# Editing a nanobody against a STAS/SEC14 domain

The target is a STAS/SEC14 domain-containing protein from a Cytophagales bacterium.

Target sequence: MVQTSEVLFENRSITLAWDHKGQFLHVEWKGFANNEGYREILLKQIELTREKRARRILYDLRNMGVVSRDNQAYTNEEYFPAVSRAGNKVAAIVVPENVFGEMSVSAIMGARNEALFQAQIFDDPGPAKAWLEKT

Starting nanobody, numbered sequentially along the chain: QVQLQESGGGLEQPGGSLRLSCATSGVIANIKIIGWYRQAPGKQRELVATFGVKGKPYYADFVEGRFTISRDNAKNTVYLQMNGLRPEDTAVYYCHAFLRRKSTRRFSEYWGQGTQVTVSS

Predicted starting complex, target first:
Amino acid sequence: MVQTSEVLFENRSITLAWDHKGQFLHVEWKGFANNEGYREILLKQIELTREKRARRILYDLRNMGVVSRDNQAYTNEEYFPAVSRAGNKVAAIVVPENVFGEMSVSAIMGARNEALFQAQIFDDPGPAKAWLEKT
Amino acid sequence: QVQLQESGGGLEQPGGSLRLSCATSGVIANIKIIGWYRQAPGKQRELVATFGVKGKPYYADFVEGRFTISRDNAKNTVYLQMNGLRPEDTAVYYCHAFLRRKSTRRFSEYWGQGTQVTVSS
């Protein structure tokens, strides 16, 4: 079986991979990142989005924890515009399973500039991936 | 399709109270993620309070115990009781919901039109 996914970056908090079949950046959170680590990860996502010309991003946030208010603002004010400029047009978001992560992601998504990219929120990576591949 | 309509905004003095209402056109018991955001002029829209997937209320840190979110499933209405109002609470308050669709496991996002809350300085 030919592996369709290529790990581009990995640390304790996250795996960033390129899905060759679906042509999307796969963002898989694995745990907690402190405030500085969170921003470093977002900067890496912008870099990889530009490098791969990733029109599509899958955010698998099931294991993501709380995001500070400052980093929620950073995500909306700095990250989304920058990743959009890097080429991202479509995102599928799989919501965190824990209540603190869910609240953080809901706050980010509710405050986002909807003009920057098309987004669809899911509770499972299967349907999210299928939707992303067709969009 | 769910429609959300806010009411209860207005002008108030510091220390005063207001109760915001969000009437829904759907059966609110089926809407797990529903709550309130606000946006002041020139600022980013921010979460105030919301019910999460498991039905527990969650509040932004700036609320500091002053606001209470509640719901009345029989009336298909979500409320925000705002006490101890401050000038920095001046904003348009929006009702917001994510509705999960079982067949696709997608969340559809719905916003109200907003209601103005103004707290004099």

Every structure and binding outcome here is a computed prediction, and nothing has been measured.

## CDR1 and CDR2

Trial 1 makes K32->R/K56->N in the binder, where neither lysine has a steady target contact. The variant is predicted to bind more tightly and becomes the incumbent. R32 forms a salt bridge with target E102, while N56 makes no lasting contact. Arginine's reach toward the carboxylate may explain the gain, though the edits come together and neighbouring contacts also shift.

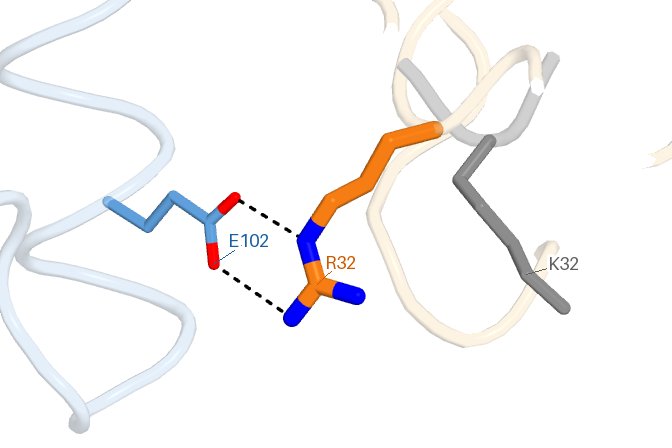
K32->R beside target E102, with the old side chain gray, the new one orange and target residues blue. Dashes in these pictures mark polar contacts in a single prediction; the description keeps to bonds found in a majority of the models.

## CDR3 and the target's strand edge

Trial 2 is T104->V/R105->Q. Binder T104 grazes target P127. R105 shares a backbone hydrogen bond with target D123, forms salt bridges with D123 and D124, and lies against P127. Predicted affinity decreases sharply, and no reliable pose emerges. Losing the salt bridges could matter, but there are no trustworthy contacts to check.

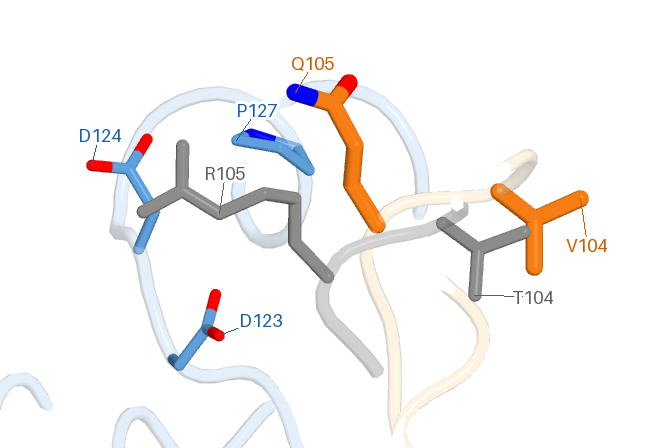
T104->V/R105->Q near target D123, D124 and P127.

Trial 3 tries H96->Q/R106->Y. Binder H96 just reaches target S106, and R106 rests on target Q120 and F122. This variant is predicted to bind far worse. Its placement is uncertain, so the cause stays open.

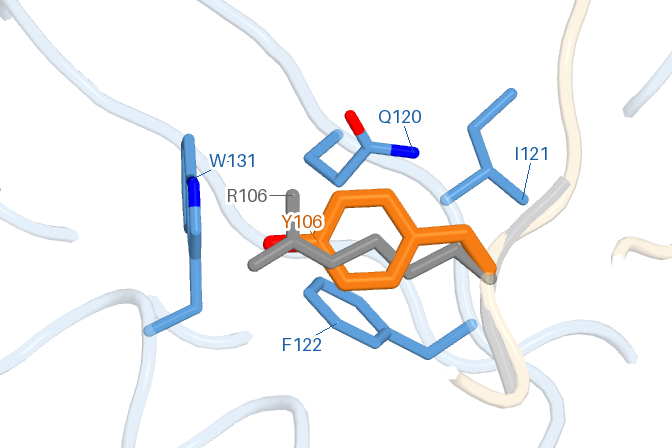
R106->Y with target Q120, I121, F122 and W131.

Trial 4 combines R100->Y/R105->K/E109->N. The binder's arginines pair with the target's acidic D123/D124 patch, and its E109 pairs with target R112 while sitting near the like-charged E114. Predicted affinity decreases steeply, again without a dependable pose. Disturbing several charge pairs at once is a plausible cause.

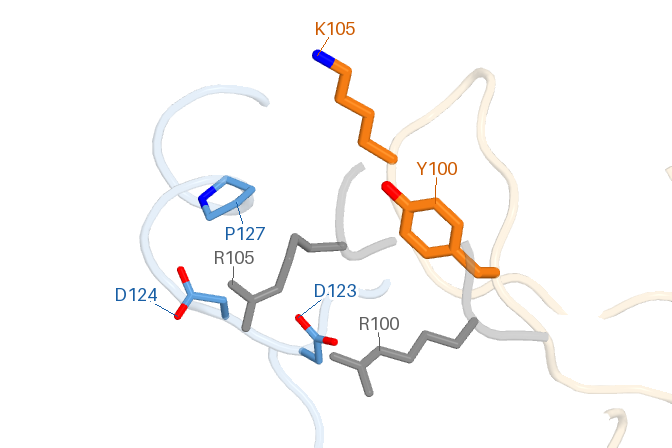
R100->Y/R105->K superimposed on the earlier design, near target D123, D124 and P127.

Trial 5 is the single edit F98->L, at a binder ring that presses on target I121. The result is predicted to bind much more tightly and takes over as incumbent. L98 only brushes target S106 and I121, so added contact is not the explanation. Perhaps the smaller hydrophobic side chain relieves crowding between the strand and the neighbouring helix.

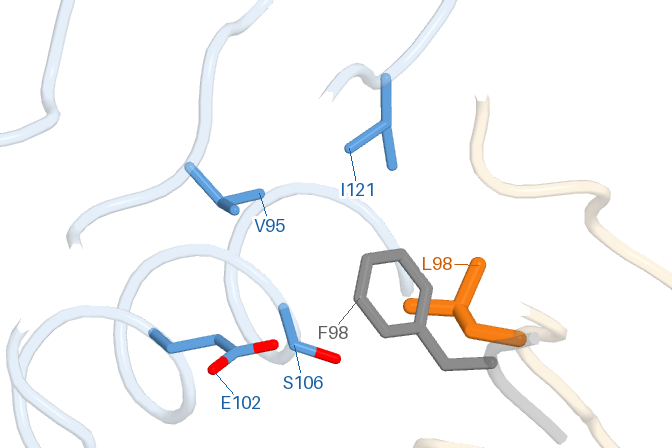
F98->L among target V95, E102, S106 and I121.

## Where the loops meet the helix and strand

Trial 6 makes K54->P/Y58->F/L98->I. Binder K54 skims target V99, Y58 lies on M103, and L98 lightly touches S106 and I121. The variant is predicted to bind much more weakly. P54, F58 and I98 sit against target V99, M103 and S106 respectively, while binder I33 loses M103. These contacts do little to explain the drop, although proline or β-branched isoleucine might strain the backbone.

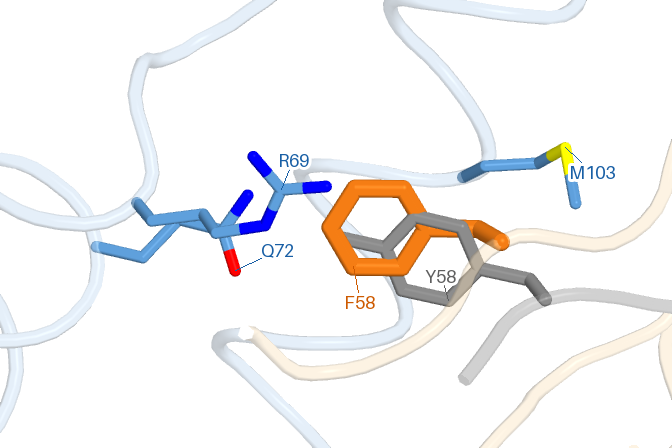
Y58->F with target R69, Q72 and M103.

Trial 7 is I33->V/R105->I/F107->Y. Binder I33 touches target M103, and R105 holds the acidic patch. F107 nestles against target V95 and I121 through D123, with backbone hydrogen bonds to Q120 and I121. Predicted affinity decreases greatly, and the nanobody docks differently. V33 touches target V99 and M103, I105 moves to M109, R112 and A119 through I121, and Y107 hydrogen bonds to E102. Giving up the strand pairing probably costs more than these contacts return.

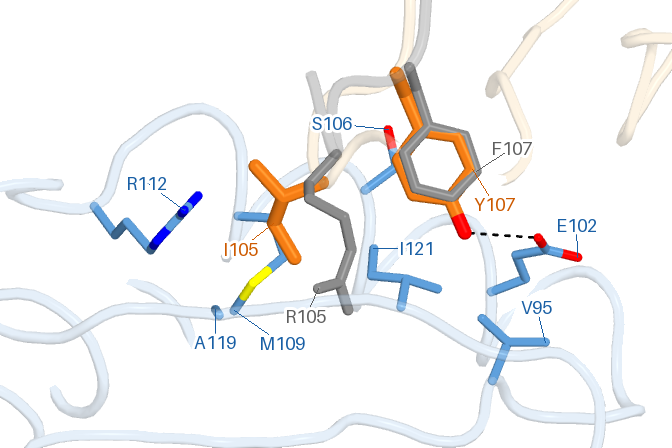
R105->I/F107->Y with the designs superimposed, showing target V95, E102, S106, M109, R112, A119 and I121.

Trial 8 introduces G52->N/P57->I/R105->H. Binder G52 grazes target M103, P57 has no steady contact, and R105 still pairs with D123 and D124. This one is predicted to bind better and is the new incumbent. N52 packs against target M103, and I57 just reaches it. H105 keeps the backbone bond and packing, with a hydrogen bond to D123 replacing the salt bridges. Those bridges therefore look dispensable, and fuller coverage of M103 may contribute.

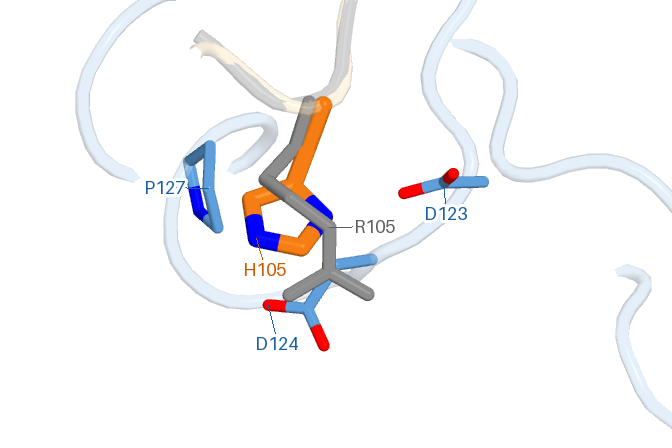
R105->H beside target D123, D124 and P127.

## The flanks of CDR3

Trial 9 makes T104->S, where the binder's threonine has only slight contact with target P127. Predicted affinity is about the same, so the incumbent stays. S104 skims target F122 and P127, suggesting that the lost methyl group does little at this edge.

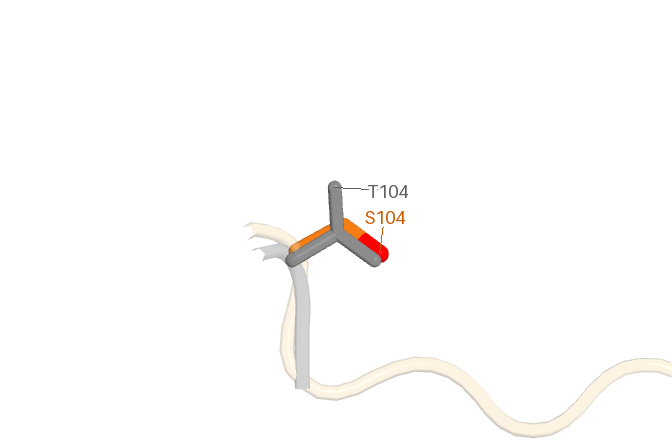
T104->S, with no target residue close enough to draw.

Trial 10 tests E109->Q at the binder glutamate that pairs with target R112 near E114. The variant is predicted to bind about as well and is not kept. Q109 leans on target M109, while two packing contacts elsewhere disappear. Removing the charge takes away both an attraction and a repulsion, which may cancel.

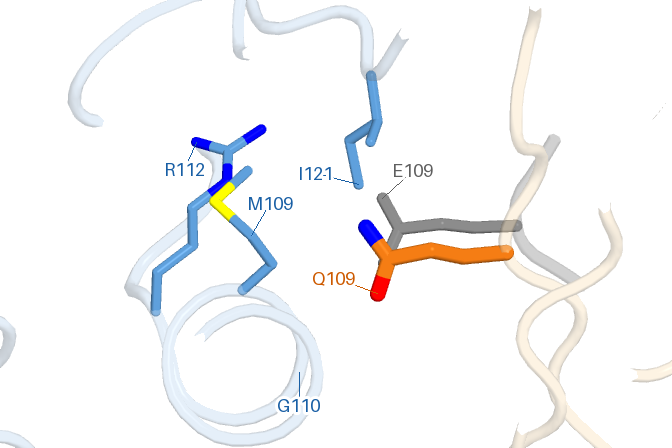
E109->Q with target M109, G110, R112 and I121.

## CDR2 and the strand-facing residues of CDR3

Trial 11 is Y58->Q. The binder's tyrosine now lies against target R69 and M103 and hydrogen bonds to Q72. With glutamine, the nanobody is predicted to bind far more weakly, and the incumbent stands. The pose changes, putting Q58 on target V99 and F100. This position seems to influence how the whole binder seats.

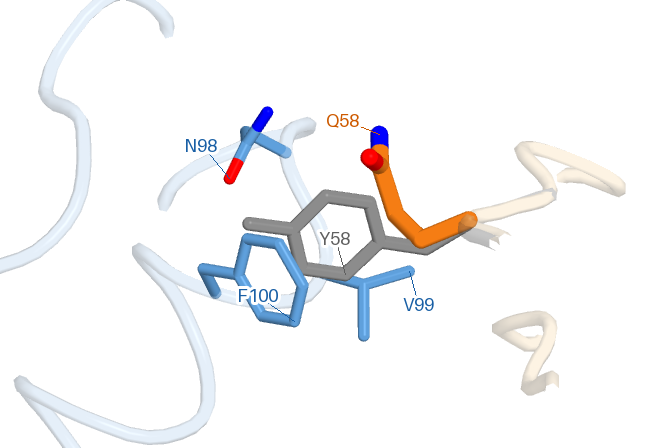
Y58->Q with the designs superimposed, near target N98, V99 and F100.

Trial 12 makes F51->M, at a binder residue in marginal contact with target M103. Predicted affinity hardly moves, and the edit is dropped. M51 is just as peripheral, which probably explains the tolerance, although binder Y58 gains a hydrogen bond to target R69.

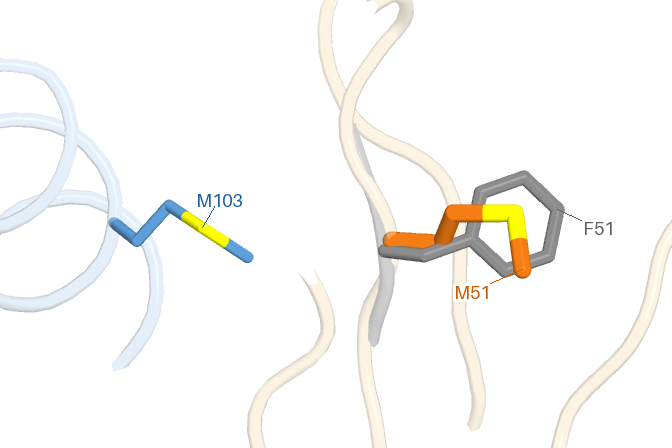
F51->M beside target M103.

Trial 13 combines Y58->N/R106->I/F107->I. Binder Y58 touches target R69, Q72 and M103, R106 lies across Q120, F122 and W131, and F107 pairs with the strand. Predicted affinity increases, making this the incumbent. N58 hydrogen bonds to target R69, I106 rests on F122, and I107 keeps all of phenylalanine's contacts. Binder L98 also settles against target S106. Isoleucine favors strand geometry and may steady the pairing, though no edit is isolated. Evidently position 58 can do without a ring in this setting, despite the glutamine result.

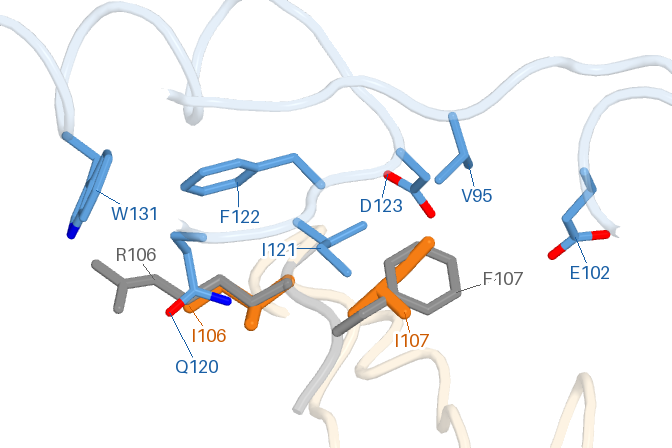
R106->I/F107->I with target V95, E102, Q120 through D123, and W131.

Trial 14 tries N56->Q/H105->K/I107->T. Binder N56 grazes target V99, F100 and M103, H105 bonds to D123 and packs on D124 and P127, and I107 covers V95 and I121 through D123. The variant is predicted to bind worse and is set aside. Q56 contacts target V99 and M103, and K105 gains a salt bridge to D124 but loses P127. T107 keeps its backbone bonds yet packs against I121 alone. The lost packing likely outweighs the new charge pairs, which include binder R32 with target D123.

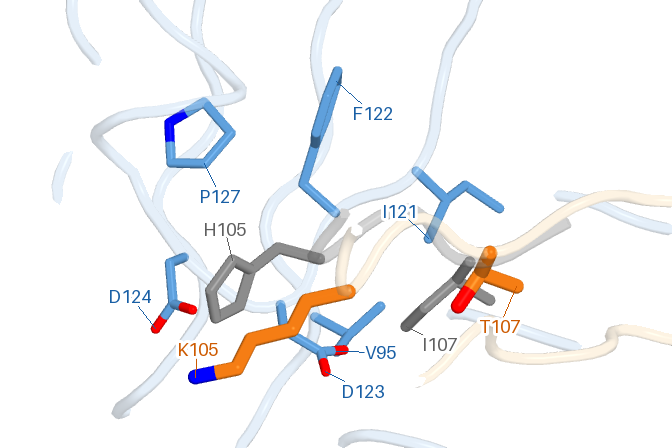
H105->K/I107->T with target V95, I121 through D124, and P127.

## The rim of CDR2

Trial 15 makes N56->M/Y59->W. Binder N56 lightly touches the target's V99, F100 and M103, while Y59 hydrogen bonds to R69 through its backbone. Predicted affinity is essentially unchanged, so neither edit is kept. M56 lies against target V99 and F100, and W59 preserves the backbone bond. Extra hydrophobic contact here appears to add little.

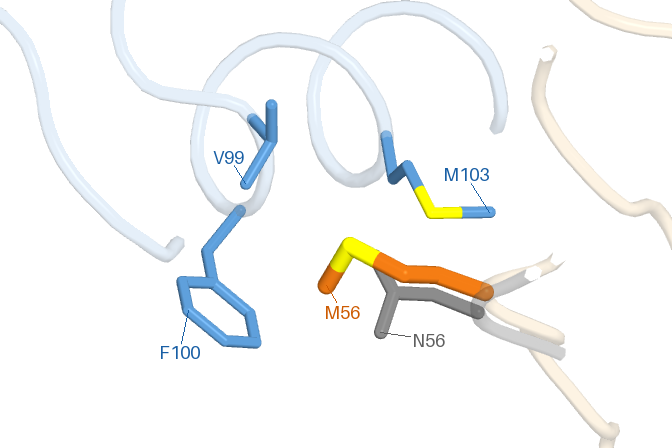
N56->M near target V99, F100 and M103.

Trial 16 is Y59->Q, at that same backbone contact with target R69. It is predicted to bind about as tightly, leaving the incumbent in place. Q59 retains the bond, while binder N58 gains contact with target M103 and binder L47 loses A107. A backbone interaction would explain why such different side chains serve equally.

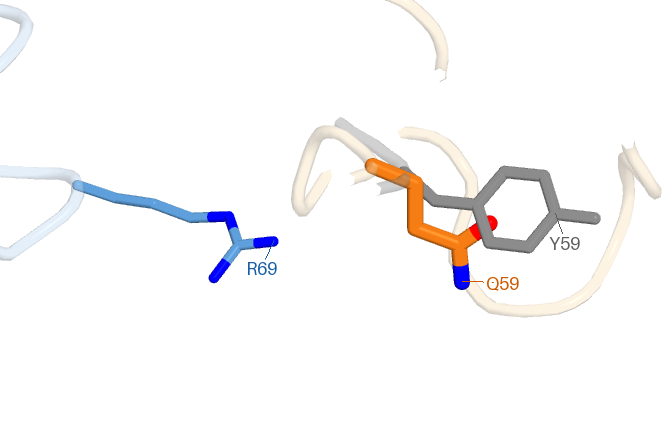
Y59->Q beside target R69.

Trial 17 makes K54->I, where the binder's lysine rests on target V99. Predicted affinity stays level, and the edit is not adopted. I54 only brushes V99, so a more hydrophobic side chain apparently finds nothing extra to bury.

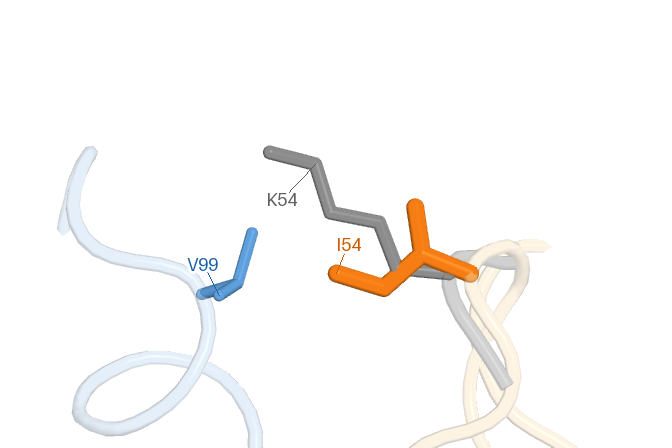
K54->I beside target V99.

## What this target wants

The best design comes from trial 13 and carries K32->R/G52->N/K56->N/P57->I/Y58->N/F98->L/R105->H/R106->I/F107->I. It has a confidently modelled interface and is predicted to bind far more tightly than the start.

Final sequence: QVQLQESGGGLEQPGGSLRLSCATSGVIANIRIIGWYRQAPGKQRELVATFNVKGNINYADFVEGRFTISRDNAKNTVYLQMNGLRPEDTAVYYCHALLRRKSTHIISEYWGQGTQVTVSS

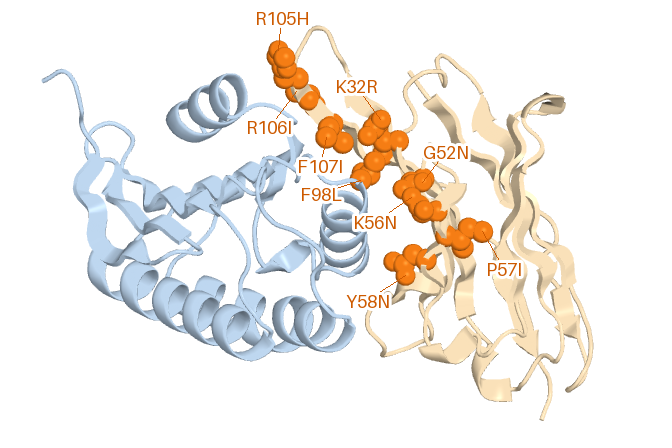
The final complex, with the target pale blue, the binder pale orange and the changed side chains as orange spheres.

The predictions favor a CDR3 that pairs backbone to backbone with target Q120 through D123. Binder position 107 suits a hydrophobe such as isoleucine that covers target V95 and I121, and isoleucine at 106 fits against F122. Histidine at 105 can both bond to D123 and pack on P127, with R100 supplying a salt bridge to D123. Leucine rather than phenylalanine at 98 is the clearest single gain.

Along the target's helix, the favored design sets R32 against E102 and I33 and N52 against M103, while N58 reaches target R69. Framework residues Y37, R45, L47 and W111 contact the stretch from target S106 to E114, but were never varied. Binder positions 51, 54, 56, 59, 104 and 109 accept some substitutions with little predicted effect.

The predictions argue against glutamine at binder position 58. From combined edits, they also suggest caution with polar side chains at 107, proline at 54, and changing several CDR3 charge pairs at once.